Nanobody recognition of a plant DC-UbP/UBTD2 domain

A protein surface that mixes small nonpolar side chains with charged ones poses a double problem: a binder must fit closely enough to exclude water, yet leave each polar group solvated or paired. The largely helical site considered here, on a DC-UbP/UBTD2 N-terminal domain-containing protein from vascular plants (Tracheophyta), is such a surface. All structures and binding outcomes described here are computational predictions, not measurements.

Target sequence: MGCVGSTPAKGDGNAKKIRKPKPWKHPQPITKSELEQMRDEFWDTAPHYGGQKEIWDALRAAAAEPDLSQAQVIVDCAGVIVQNTDLTICYDERGAKYELPKYVLSEPTNMIRDN

Starting nanobody: QLQLVESGGGLVQAGGSLRLSCTASGSAILMGWFRQGPGKEREFVASIFLNTGRTYYADSVKGRFTISRDNAKNTLYLQMNSLKSEDTAVYYCAATTVTEGGDLKLHWGKGTRVTVSS

Co-folded model of the target and the binder:
Amino acid sequence: MGCVGSTPAKGDGNAKKIRKPKPWKHPQPITKSELEQMRDEFWDTAPHYGGQKEIWDALRAAAAEPDLSQAQVIVDCAGVIVQNTDLTICYDERGAKYELPKYVLSEPTNMIRDN
Amino acid sequence: QLQLVESGGGLVQAGGSLRLSCTASGSAILMGWFRQGPGKEREFVASIFLNTGRTYYADSVKGRFTISRDNAKNTLYLQMNSLKSEDTAVYYCAATTVTEGGDLKLHWGKGTRVTVSS
Repeated sequence: MGCVGSTPAKGDGNAKKIRKPKPWKHPQPITKSELEQMRDEFWDTAPHYGGQKEIWDALRAAAAEPDLSQAQVIVDCAGVIVQNTDLTICYDERGAKYELPKYVLSEPTNMIRDN
Repeated sequence: QLQLVESGGGLVQAGGSLRLSCTASGSAILMGWFRQGPGKEREFVASIFLNTGRTYYADSVKGRFTISRDNAKNTLYLQMNSLKSEDTAVYYCAATTVTEGGDLKLHWGKGTRVTVSS
């Protein structure tokens, strides 16, 4: 369980340990329900614009994983090359680019409660 | 609950070969091998997407190690050739399954020891 992120290869972006994005504010305060809706829309639409479905599925799993060492394992197994350690920019081995908005990776600091 | 059982570890001379096996008790989507050498952090070795057969390797093992699967037996293999002393480690099998809610869940085996003597 307490797996510290592995470094699969020297000189690759995957040598870096994954971390959450730095704290950030959404342009407007949002509820948990609104955030989840935004996330679902992103994951449902992003694969239509490129990349491989299996990589998108792995990134969704890594993004949802609260344990960063487990997220790192998923990323490593999927052959994902991490350019930004917060997962906002990743590539696959074929060179396809996967851009993840911060809202799929962490909650903004200005969340409000659902009614 | 998915269980993973590794086997095939042992003592081998540098330049030699070993084949590791990992048998899963159920279906997985993505399986792989990790290793942890003495005094080192656990590191990625190789993986395979079970549906597509697409494989990935750490640079340190490319050309020497081959990952493969036997879907009928739910078994993952790692053929390790041209072994070096730096390959000495406990090798762990890892697998992901899909939960009922559609999320991936990561599972680990207990590991099998490989010692490469010079």

Residues are numbered sequentially along each chain, not by an antibody scheme. Each replacement is made in the working design, the best nanobody so far, and judged against it.

With F49→M, the design scores below the starting nanobody. F49 lies against target E54, I55 and A78, whereas the methionine variant cannot be placed reliably. A flexible chain may be a poor substitute for a flat ring here, and F49 stays.

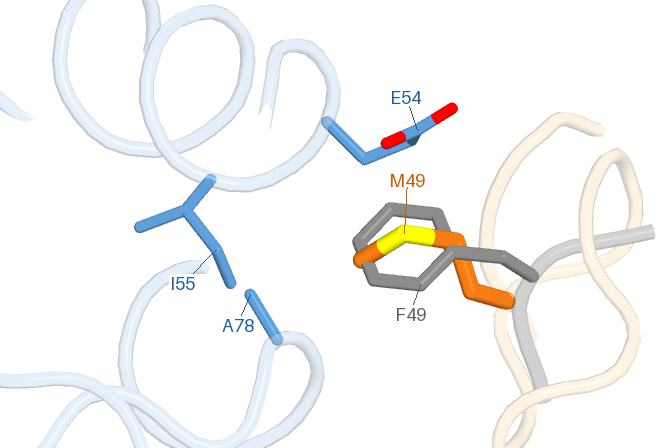
F49→M beside target E54, I55 and A78, with the old side chain in gray, the new one in orange and target residues in blue. Each close-up shows one of several predicted models, with close polar atoms joined by dashes; only those that persist from model to model count as bonds in the text.

The combination T52→Y, R54→A and Y56→V is inferior by the score. Binder position 52 trades a hydrogen bond to target E54 for one to D57. A54 removes a positive charge near target R94, and V56 keeps target A78 and G79 but loses E93. The nanobody also shifts, taking its L30 off target A78. No single replacement can be blamed, and none is kept.

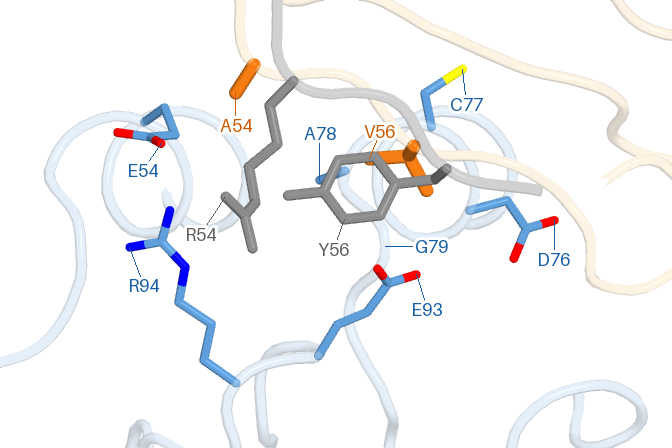
Y56→V and R54→A with nearby target residues, including E54, A78, G79, E93 and R94.

L30→V makes the modelled interaction much weaker. The leucine rests on target C77 and A78, and with valine no dependable binding arrangement emerges. Valine is also nonpolar, but it is shorter and branches nearer the backbone, so reach and shape probably matter. L30 is retained.

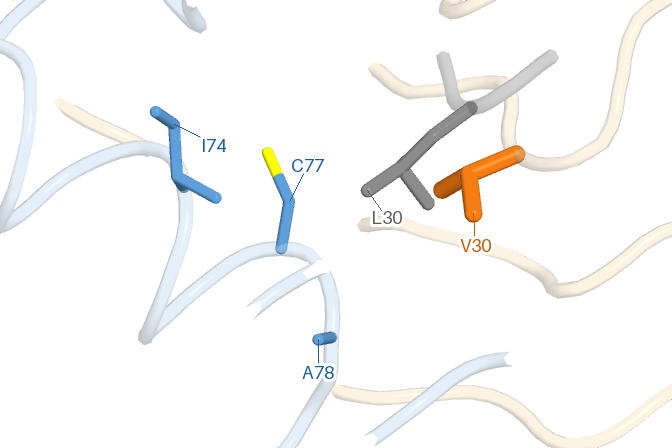
L30→V near target I74, C77 and A78.

With F49→W, the design scores above the working design and takes its place. Tryptophan keeps the contacts with target E54 and A78, gives up I55, and adds a hydrogen bond to the A78 backbone. Its ring NH supplies a donor that phenylalanine lacks, which plausibly outweighs the accompanying loss of the bond between binder T52 and target E54.

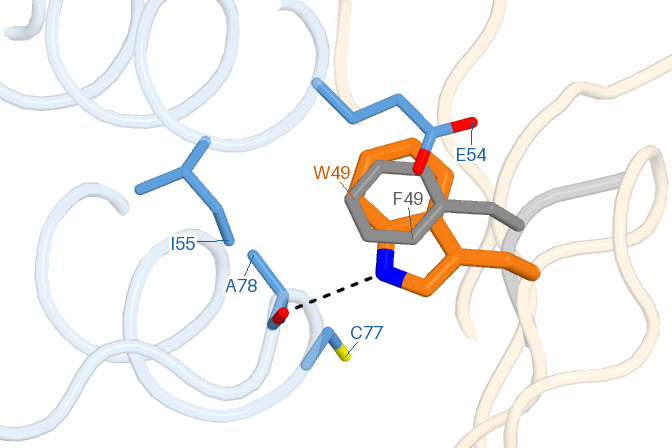
F49→W near target E54, I55, C77 and A78.

L30→Y is far inferior by the score and is discarded. Tyrosine still touches target C77 but no longer A78. Taken with the valine result, this suggests a closely fitted space that suits leucine better than either a shorter chain or a bulky polar ring.

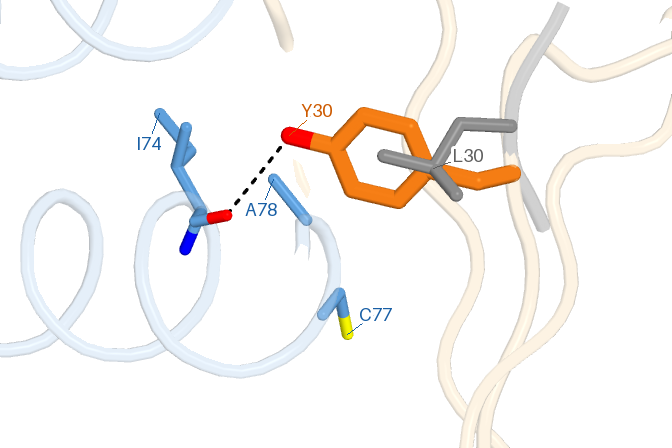
L30→Y near target I74, C77 and A78.

When S47→M and W49→I are made together, the modelled interaction gets much weaker. Binder S47 and W49 hydrogen-bond to the target backbone at C77 and A78, respectively. Neither new side chain can form such a bond, and the variant has no reliable placement. The two effects cannot be separated, and both replacements are dropped.

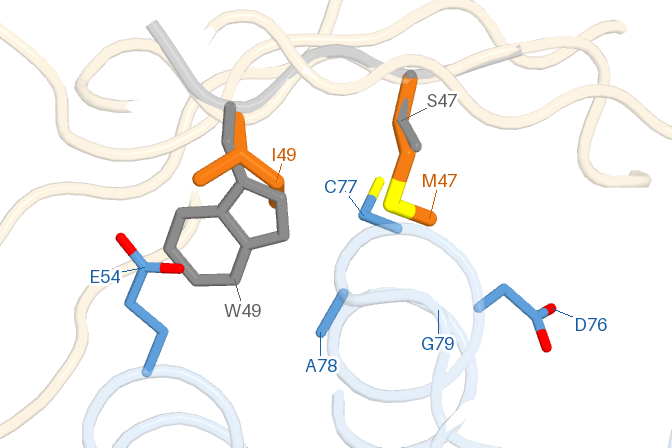
W49→I and S47→M, laid onto the earlier design's pose, near target E54, D76, C77, A78 and G79.

The Y56→L design scores below the working design. Tyrosine spreads over target A78, G79 and E93, while leucine only grazes D76, G79 and E93. Binder L104 gains contact with target A58, but W49 loses its backbone hydrogen bond. The broad ring may help seat its neighbours, and Y56 remains.

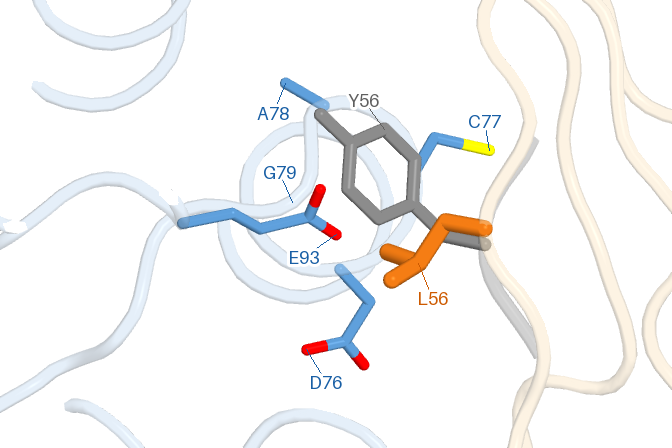
Y56→L near target D76, C77, A78, G79 and E93.

R54→T is superior by the score and is carried forward. In the working design, the arginine forms a salt bridge with target E93 but also lies near the like charge of target R94. Threonine makes no persistent contact. Relief of repulsion may explain the gain, since an exposed salt bridge can be worth little in an unfavorable electrostatic setting.

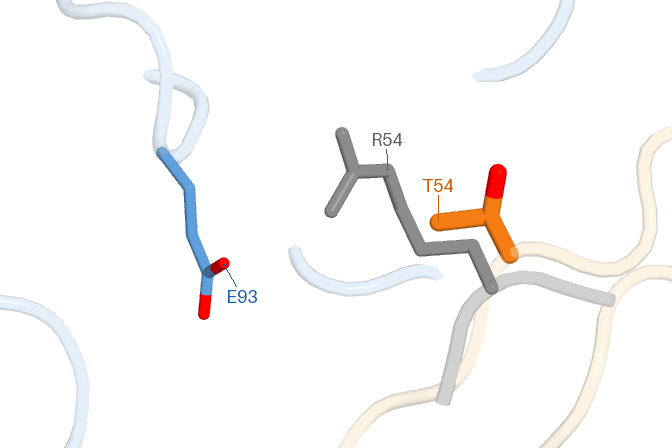
R54→T beside target E93.

Pairing E100→S with G101→R leaves the score about level. Neither original residue holds on to the target, nor does S100, and R101 comes near the positive charge of target R60. The altered loop thus adds no favorable contact, and the pair is not adopted.

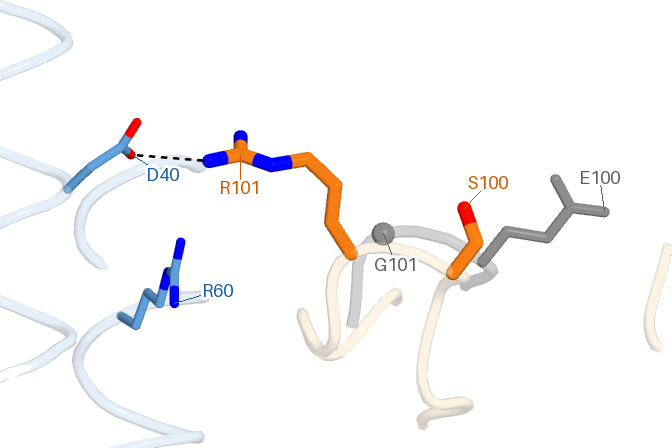
G101→R and E100→S with target D40 and R60.

S47→Y with L106→D scores far below the working design, and the complex cannot be modelled with confidence. A large ring replaces the serine bonded to the backbone of target C77, and a carboxylate replaces the leucine lying on target Q70 and V73. Crowding, the cost of burying a charge, or both could be responsible. Neither replacement is kept.

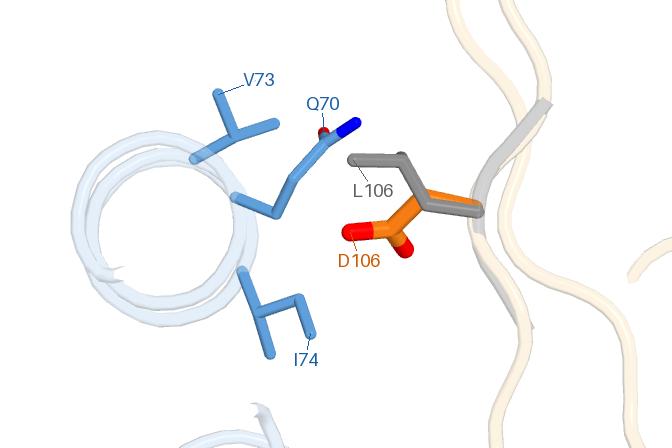
L106→D, laid onto the earlier design's pose, near target Q70, V73 and I74.

After T96→L, the modelled interaction is essentially unchanged. Leucine reaches target I74, whereas threonine has no lasting partner. An added nonpolar contact evidently need not bring a net gain, and the working design keeps T96.

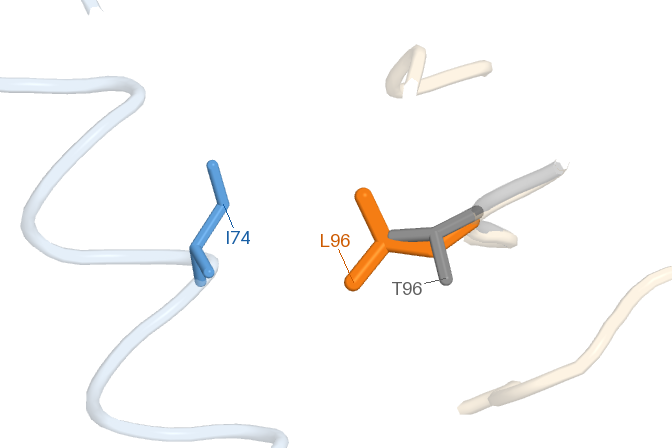
T96→L beside target I74.

The design bearing N51→K, Y56→F and L106→H is far inferior by the score and is set aside. In the working design, N51 hydrogen-bonds to target E54, Y56 lies against target K10, A78, G79 and E93, and L106 covers target Q70 and V73. The variant yields no trustworthy arrangement, so the loss cannot be traced to any one of these patches.

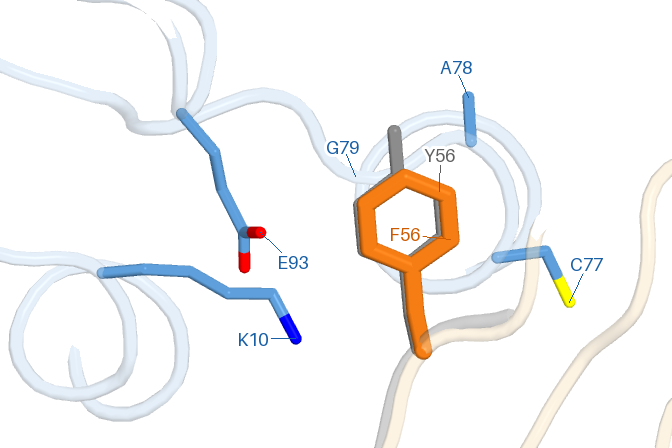
Y56→F, laid onto the earlier design's pose, near target K10, C77, A78, G79 and E93.

With V98→Y, T99→N and G101→R, the modelled interaction gets stronger, and all three enter the working design. Unlike valine, Y98 reaches target D57, lying against it and forming a hydrogen bond. Binder positions 99 and 101 have no stable contacts before or after, and L104 leaves target A61. The tyrosine is the most visible explanation, though this design does not isolate it.

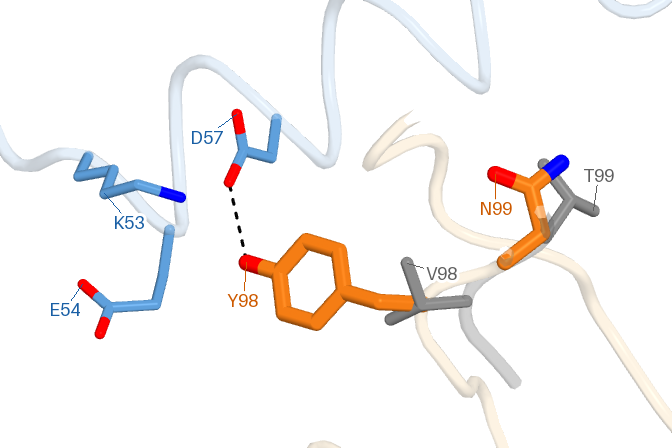
V98→Y and T99→N near target K53, E54 and D57.

Y98→L scores below the new working design. Leucine loses the hold on target D57, and a salt bridge between binder D103 and target R60 disappears, although binder L104 regains target A61. This single replacement supports a contribution from the tyrosine itself, probably through its reach and its hydroxyl group. Y98 is kept.

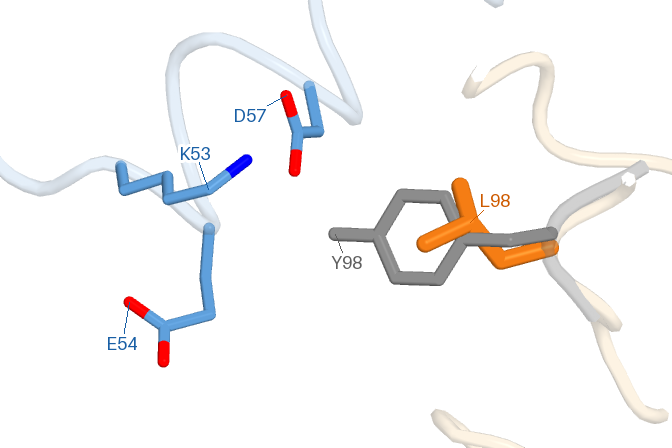
Y98→L near target K53, E54 and D57.

L106→N weakens the modelled interaction. Asparagine hydrogen-bonds to both the backbone and the side chain of target Q70, but gives up leucine's packing against Q70 and V73. Bonds that merely replace those to water may not repay the loss of nonpolar burial. L106 stays.

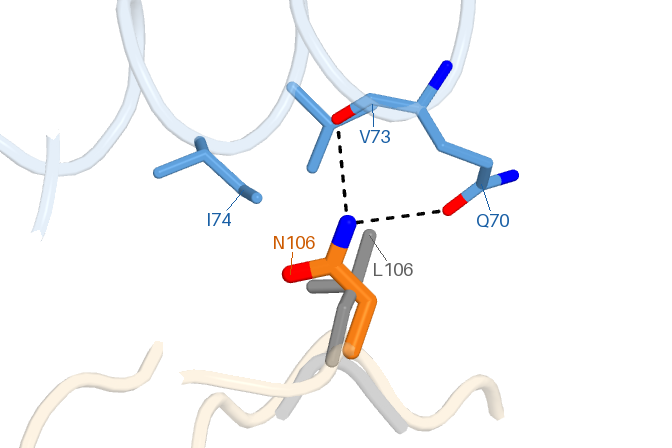
L106→N near target Q70, V73 and I74.

Together, T96→L and T97→E are superior by the score, and both are adopted. Neither threonine has a steady partner. L96 now meets target I74, E97 remains free of the target, and binder F34 gains contact with target D76. Because T96→L alone is neutral in an earlier design, the gain may depend on E97 or on the intervening loop replacements. The contacts do not settle which.

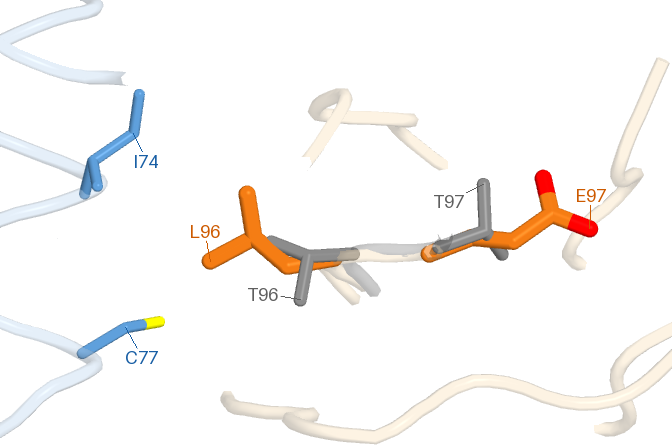
T96→L and T97→E near target I74 and C77.

The L50→V design scores about the same as the working design. Neither side chain engages the target consistently, which fits the indifference to a change in size. L50 is left in place.

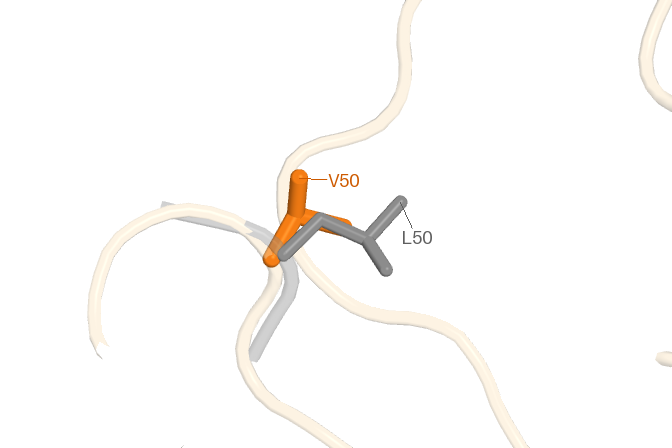
L50→V, with no target residue close enough to be drawn.

Combining S47→F and L104→M makes the modelled interaction much weaker, and neither is retained. F47 touches target C77 but lacks serine's backbone hydrogen bond. M104 adds target E54 to leucine's contacts with D57 and A58, and binder L106 gains target I74. However, binder W49 and N51 lose their hydrogen bonds, and Y56 leaves target A78. A ring at position 47 may disturb this whole region, although the methionine could also contribute.

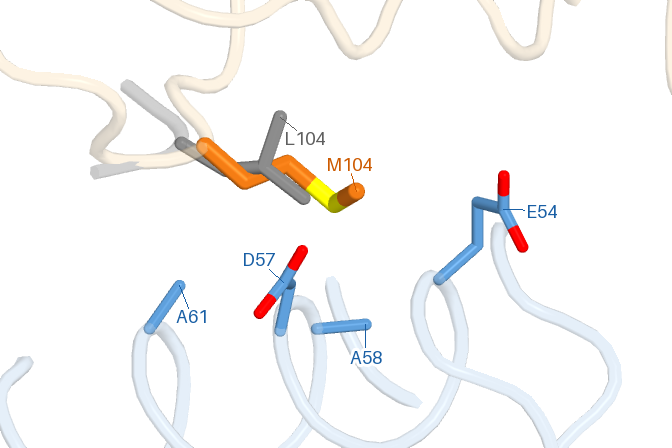
L104→M near target E54, D57, A58 and A61.

The set G32→L, S47→G and G102→D scores far below the working design and is rejected. Binder G32 just brushes target C77, S47 bonds to that residue's backbone, and the backbone of G102 bonds to target R60. The variant has no reliable placement. Added bulk, a missing hydroxyl and reduced loop flexibility are all possible causes.

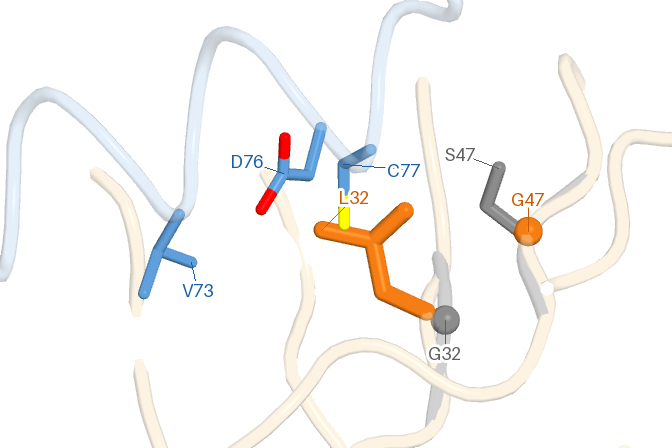
S47→G and G32→L, laid onto the earlier design's pose, near target V73, D76 and C77.

The best design overall carries F49→W, R54→T, T96→L, T97→E, V98→Y, T99→N and G101→R. It scores far above the starting nanobody, and its interface is predicted with confidence.

Final sequence: QLQLVESGGGLVQAGGSLRLSCTASGSAILMGWFRQGPGKEREFVASIWLNTGTTYYADSVKGRFTISRDNAKNTLYLQMNSLKSEDTAVYYCAALEYNERGDLKLHWGKGTRVTVSS

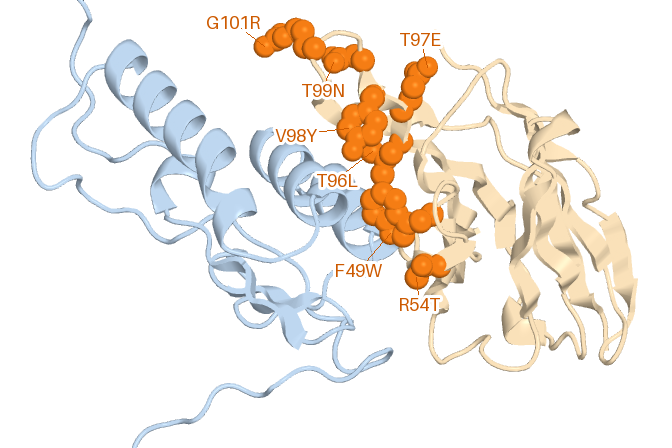
The whole final complex, with the target in pale blue, the binder in pale orange and side chains that differ from the start as orange spheres.

The predictions favor a binder that covers the target from V73 to G79 with fitted side chains while pairing with its exposed backbone. Binder L30, F34, F44 and Y56 provide much of the cover, and S47 and W49 bond to the backbone of target C77 and A78. Single replacements support leucine at binder position 30, tryptophan at 49 and tyrosine at 56. A small hydroxyl-bearing residue appears preferable at 47, since every design lacking that serine scores far lower, though each also carries other replacements.

Around this centre, the models favor nonpolar packing on target Q70 and V73, supplied by binder L106 alongside W108, and a tyrosine at 98 that reaches target D57. Binder L96 and L104 extend the packing, while N51 pairs with target E54, G102 and D103 with target R60, and E41 with target K17. The predictions argue against shrinking or enlarging L30, giving up the rings at 49, 56 and 98, making 106 polar, or keeping an arginine at 54 near target R94. Additional contacts alone are not enough, and appear most useful when the central packing and backbone hydrogen bonds survive.